Mutations at the interface of a minibinder with a Streptomyces RelE/ParE family toxin

The starting design is a 70-residue helical minibinder whose second and third helices lie against the strands and adjoining loops of its target, a Streptomyces RelE/ParE family toxin from a type II toxin-antitoxin system. The structures and binding outcomes described here are all computed, not measured.

Target sequence: MTNDGLMGPPWQIDYVEAARTYRDSLPAEVRDRFREALIDILTAKDPYRPGEQVRVQPIRSTLFRGPHVLFFDGSRGWARFVFVRRTADPQIVVEELFWQ

Starting design: GLTAAEEFDLVGRNVDPRHRDIWDQLVQVFERYVERSAEERGPLTEAQTAKALLFVIATFRRKVAEAEAQ

Co-folded model of the target and the binder:
Amino acid sequence: MTNDGLMGPPWQIDYVEAARTYRDSLPAEVRDRFREALIDILTAKDPYRPGEQVRVQPIRSTLFRGPHVLFFDGSRGWARFVFVRRTADPQIVVEELFWQ
Amino acid sequence: GLTAAEEFDLVGRNVDPRHRDIWDQLVQVFERYVERSAEERGPLTEAQTAKALLFVIATFRRKVAEAEAQ
Repeated sequence: MTNDGLMGPPWQIDYVEAARTYRDSLPAEVRDRFREALIDILTAKDPYRPGEQVRVQPIRSTLFRGPHVLFFDGSRGWARFVFVRRTADPQIVVEELFWQ
Repeated sequence: GLTAAEEFDLVGRNVDPRHRDIWDQLVQVFERYVERSAEERGPLTEAQTAKALLFVIATFRRKVAEAEAQ
């Protein structure tokens, strides 16, 4: 397999610097719950109807790209994110992350 | 010093119109957080509210600083 990105998962999750730093400060189990919630969005047929424990809502925009808010861990945390469209590798960029 | 709620109100009252959209989006998310907590676990405690409000204020200030550095 080449290095050009055709191997591995089809979805990429990226973070702006402040959100990445905040993610790294969280307990491991909370990070895992958050990552699972993001994967549920990436695999959902309708991003406004993800799994029962995850809710995605647009913020001031009806564009698919967003921004959107995801509530996770029984709504103890939230993340603001956008979709970045790519022909081969759709991505989510997390812009803000908060957990109580 | 000001409580988190007092600082939140003061910041909101003094938002530059150029940054109003940034502030309004953050406030909308905070309001949804309050609403979802009440639905799922019960009203936020004062400490939880303060922590979330301070996060909103800090995030707003960072985004304004980034915008003004342009």

At the center of the interface, binder residues Val29, Tyr33, Ala52 and Phe55 cover a hydrophobic patch formed by the target's Ile59, Trp78 and Phe98. Around it lie the target's positively charged Arg55, Arg60, Arg76 and Arg80. Each mutant of the binder is compared with the reference, the best design so far, which is initially the starting design.

The mutation F55N, in helix 3, makes the modelled interaction much weaker. The binder's Phe55 rests against target residues Trp78, Leu97 and Phe98, whereas the mutant cannot be placed reliably on the target. A small polar amide is probably a poor substitute for an aromatic ring on this nonpolar surface.

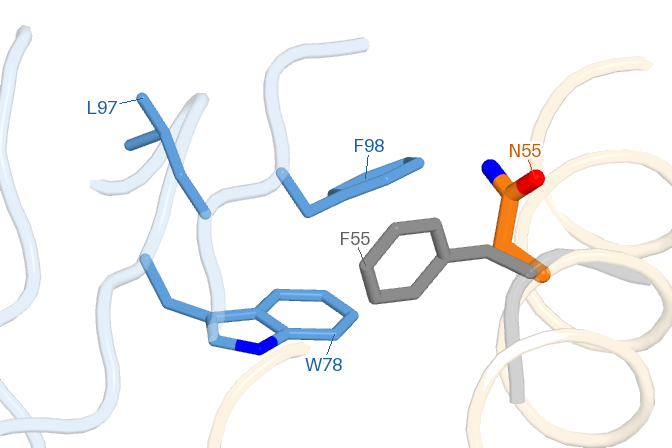
F55N is laid onto the reference pose beside target Trp78, Leu97 and Phe98, with the old side chain gray, the new one orange and target residues blue. In every panel, a dashed line is a polar contact in that particular model; the text goes by what most predictions agree on, which may be fewer bonds.

R41K, in helix 2, comes out far behind in the prediction. The binder's Arg41 hydrogen-bonds to the target's Gly74 backbone and Gln100, and lies against target Arg76 despite their like charges. With lysine, no dependable binding arrangement emerges. Since the charge is preserved, arginine's flat guanidinium group and hydrogen-bonding reach seem to be what matter.

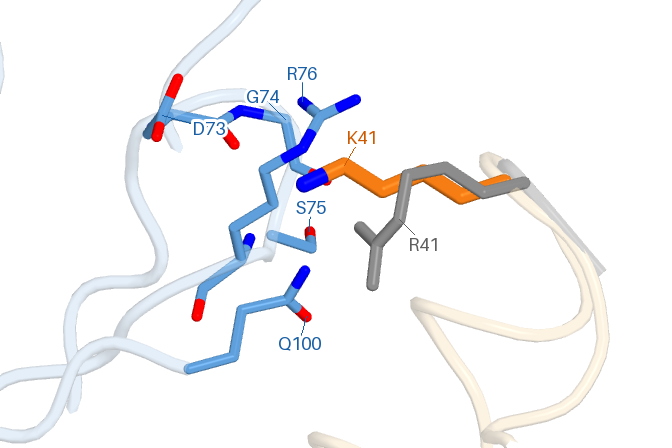
R41K is superimposed on the reference pose near target Gly74, Arg76 and Gln100.

With R36N, in helix 2, computed binding goes up sharply. The binder's Arg36 touches target Phe71 and hydrogen-bonds to Ser75, but also puts a positive charge beside target Arg55. The neutral asparagine hydrogen-bonds to Arg55 instead, and the binder's Glu39 gains a salt bridge to the same residue. Better pairing with Arg55 plausibly explains the gain in this sequence, and the mutant becomes the reference.

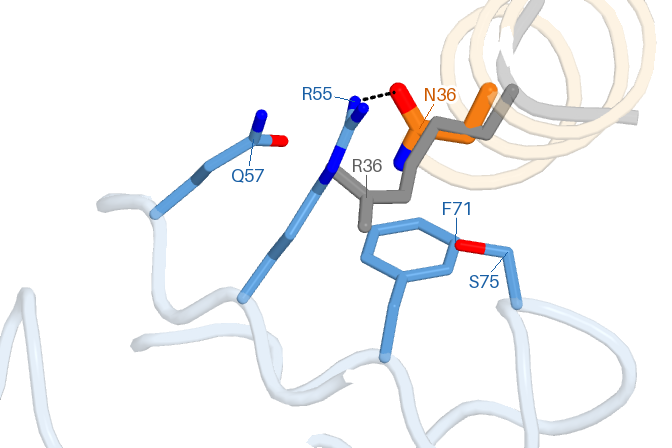
R36N is shown with target Arg55, Gln57, Phe71 and Ser75.

V29I, in the middle of helix 2, leaves computed binding essentially unchanged. Isoleucine keeps valine's contacts with target Ile59, Val69 and Trp78 and also reaches Arg80, while the binder's Asp24 gains a salt bridge to target Arg60. The extra carbon appears to fit without adding benefit, and the reference keeps valine.

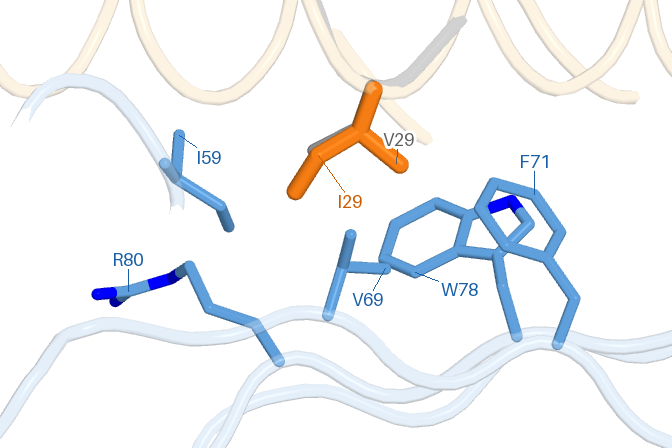
V29I is shown among target Ile59, Val69, Trp78 and Arg80.

At the same position, V29W is computed to be highly unfavorable. Valine nestles among target Ile59, Val69 and Trp78, but the tryptophan mutant has no well-defined placement. Given that isoleucine is tolerated, the likely problem is an indole ring too bulky for the space between the helix and the target.

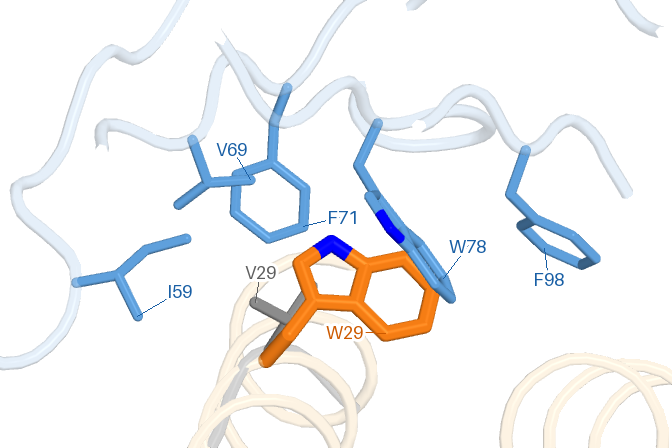
V29W is overlaid on the reference pose with target Ile59, Val69, Phe71 and Trp78.

The modelled interaction gets stronger with D21E, early in helix 2. Both acids form a salt bridge with target Arg60, but in the mutant the binder's Asp24 also pairs with that arginine, and its Gln28 hydrogen-bonds to the Arg60 backbone. The longer glutamate may let this target loop settle where neighboring binder residues can reach it. D21E joins R36N in the reference.

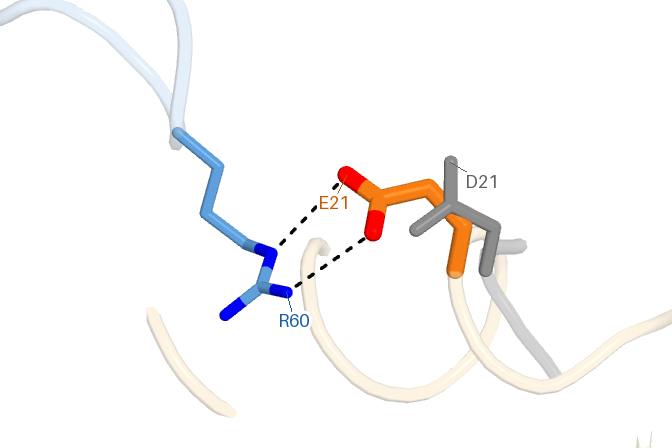
D21E is shown beside target Arg60.

K51R, in helix 3, comes out behind in the prediction. Lysine and arginine both lie against target Phe98 and Gln100, and the mutant adds contacts from binder Glu40 to target Arg55 and from binder Phe55 to target Tyr22. These contacts do not account for the decline. Lysine is retained.

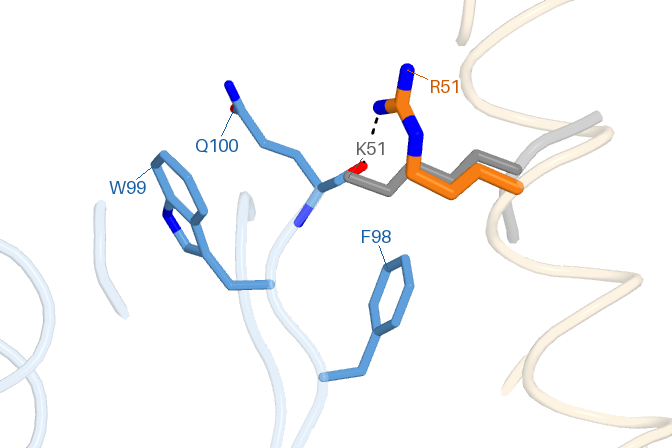
K51R is shown with target Phe98, Trp99 and Gln100.

When Q28Y, V29F and R41Q are combined in helix 2, computed binding goes down steeply. In the reference, binder Gln28 hydrogen-bonds to the target's Arg60 backbone, Val29 sits on the hydrophobic patch, and Arg41 bonds to the backbone of target Gly74 and Ser75. The mutant's position is too uncertain to assign contacts. Crowding at position 29 and loss of Arg41 would both fit earlier results, but the effects cannot be separated.

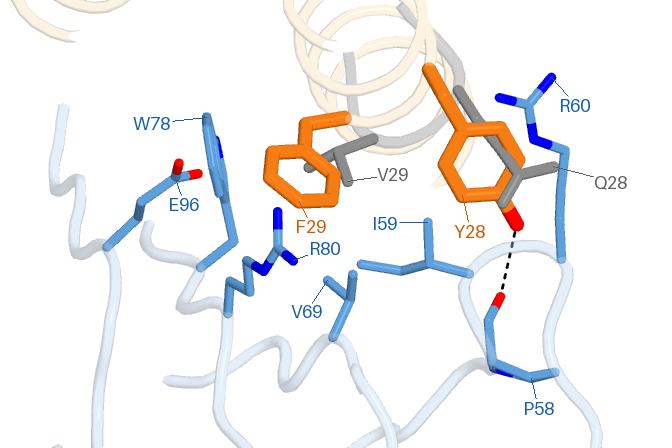
Q28Y and V29F are shown near target Ile59, Arg60, Val69 and Trp78.

L44R, in the loop between helices 2 and 3, makes the modelled interaction far weaker. The binder's Leu44 only grazes target Gln100, so direct contacts do not explain why the mutant lacks a reliable placement. One possibility is that leucine helps hold the binder's own helices together, a role poorly suited to a charged side chain.

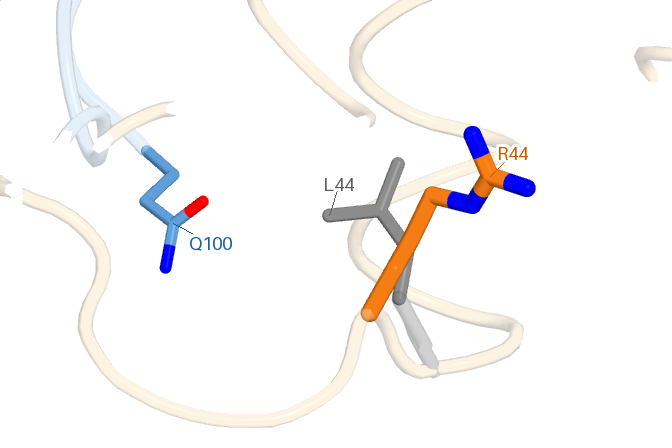
L44R is laid onto the reference pose near target Gln100.

S37R, in helix 2, comes out about level in the prediction. Serine has no consistent target contact, whereas arginine lies along target Arg76. Elsewhere, binder Gln48 gains a backbone hydrogen bond to target Gln100, binder Lys51 loses contact with that residue, and binder Phe55 reaches target Tyr22. The rearrangement brings no clear advantage, and the reference stays as it is.

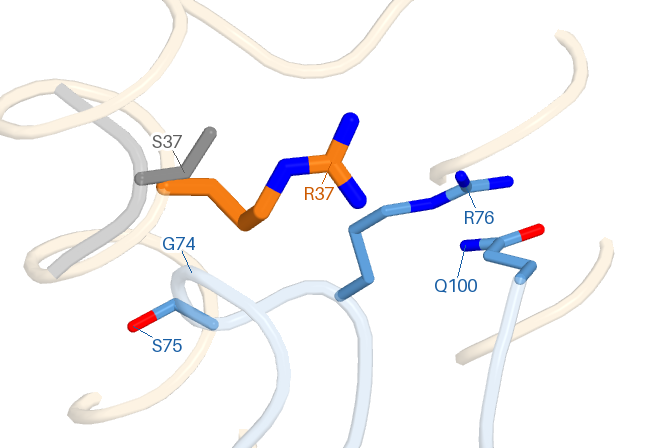
S37R is shown with target Gly74, Ser75, Arg76 and Gln100.

The combination of V29I, R32L and S37R is computed to be favorable. The binder's Ile29 keeps target Ile59 and Trp78 while exchanging Val69 for Arg80, and its Arg37 adds contacts with target Ser75 and Arg76. Binder Leu32 gives up arginine's hydrogen bonds to target Gln57 and the Pro58 backbone but still rests on Gln57 and Phe71. Nearby, binder Tyr33 now reaches Phe71 and binder Asn36 bonds to Gln57.

Because V29I and S37R each change little alone, R32L may contribute by offering Phe71 a nonpolar partner and removing positive charge from an interface rich in it. It is not tested alone, however, and the mutations may act together. All three enter the reference.

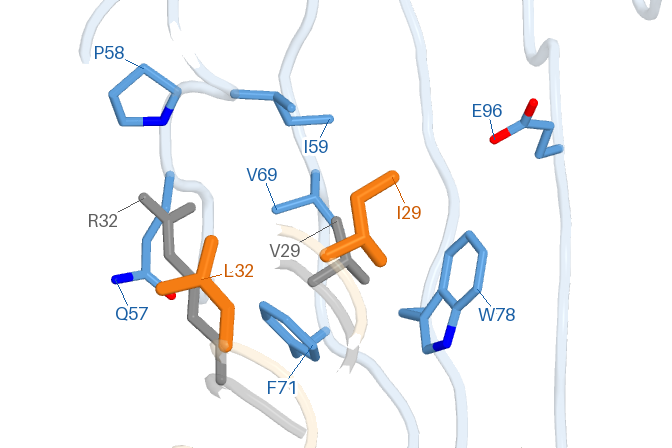
V29I and R32L are shown with target Gln57, Ile59, Phe71 and Trp78.

A mutant carrying L32Y, Y33V and K63N falls far behind in the prediction. In the reference, binder Leu32 touches target Gln57 and Phe71, while binder Tyr33 spans target Phe71, Trp78 and Phe98 and hydrogen-bonds to Gln100. On helix 3, Lys63 forms a salt bridge with target Glu96. The mutant yields no trustworthy complex. Added bulk, lost aromatic coverage and the missing charge pair could each contribute.

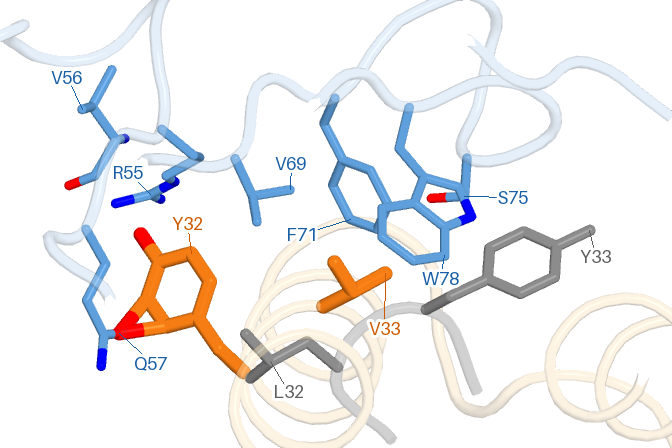
L32Y and Y33V are shown near target Arg55, Gln57, Phe71 and Trp78.

Computed binding goes down with Q25W, in helix 2. Glutamine touches target Ile59 and Arg60 and hydrogen-bonds to Arg80, whereas tryptophan lies against target Arg80 and Glu96. Binder Arg62 gains a salt bridge to Glu96, but binder Glu21 and Asp24 both lose theirs to Arg60. Disturbing the network around Arg60 probably outweighs the new contacts, and glutamine is kept.

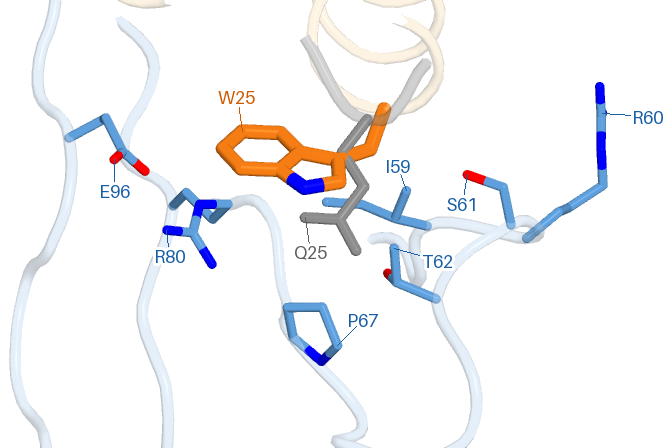
Q25W is shown with target Ile59, Arg60, Arg80 and Glu96.

N36R, which restores the starting residue, leaves the modelled interaction about the same. Arginine keeps asparagine's contacts with target Gln57 and Phe71, but replaces the hydrogen bond to target Arg55 with a close approach of like charges. The large earlier effect of R36N therefore seems to depend on context. Arginine may be easier to accommodate now that the binder's neighboring Arg32 is gone, although other positions have changed too. The reference keeps Asn36.

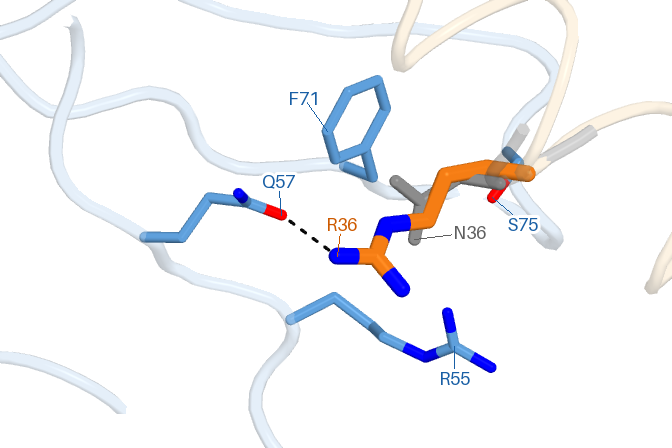
N36R is shown with target Arg55, Gln57, Phe71 and Ser75.

E40S, near the end of helix 2, is computed to be unfavorable. Glutamate forms a salt bridge with target Arg55 and hydrogen-bonds to the side chain and backbone of target Ser75. Serine only brushes target Gly74 and Ser75, and apparently lacks the length and charge to replace those interactions. Glu40 stays.

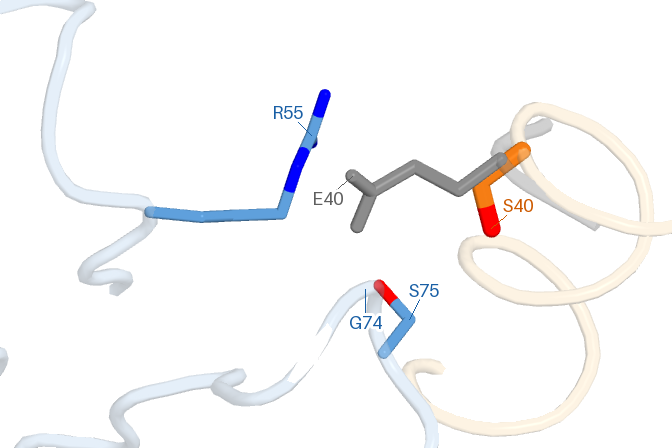
E40S is shown beside target Arg55, Gly74 and Ser75.

With A52I, in helix 3, computed binding holds roughly steady. Alanine touches target Phe98, and isoleucine extends the contact to Trp78. There seems to be room for a larger nonpolar group but little to gain from it, and the mutation is not carried forward.

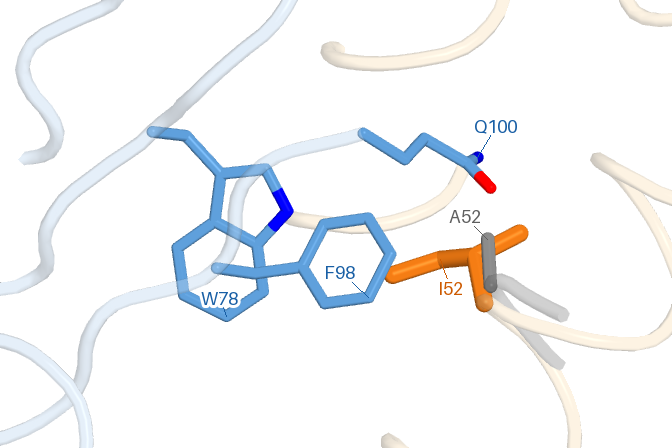
A52I is shown with target Trp78, Phe98 and Gln100.

The best design overall carries D21E, V29I, R32L, R36N and S37R, all in helix 2. It comes out far ahead of the starting design in the prediction, and its interface is modelled with confidence.

Final design: GLTAAEEFDLVGRNVDPRHREIWDQLVQIFELYVENRAEERGPLTEAQTAKALLFVIATFRRKVAEAEAQ

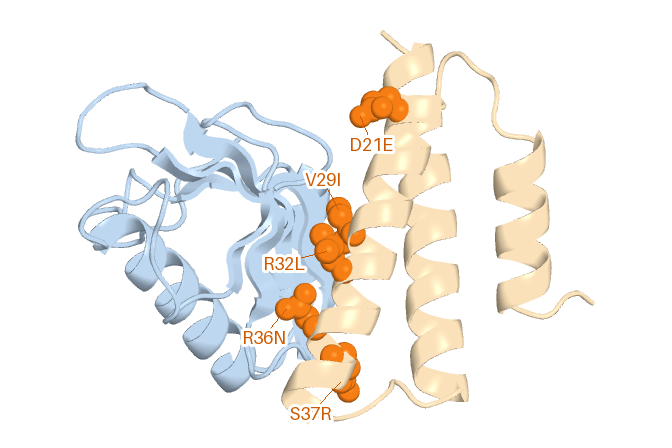
The final complex is shown with the target pale blue, the binder pale orange and side chains that differ from the start as orange spheres.

Against this target, the predictions favor a closely fitted nonpolar center. Aromatic residues at binder positions 33 and 55 cover target Trp78 and Phe98, with the most direct evidence for Phe55. Position 29 suits valine or isoleucine, position 52 accepts alanine or isoleucine, and leucine at 32 is supported as part of a combination. At the rim, the predictions favor acidic and neutral polar partners for the target's arginines: binder Glu21, Asp24 and Gln28 at Arg60, Gln25 at Arg80, and Asn36, Glu39 and Glu40 at Arg55. Charge alone is an incomplete guide, since the binder's Arg41 is much preferred over lysine beside the target's Gly74 and Arg76.

The predictions argue against tryptophan at binder position 25 or 29, a small polar residue at 40 or 55, and arginine in place of Leu44 or Lys51. More tentatively, they disfavor having arginines at both 32 and 36, near the target's Arg55.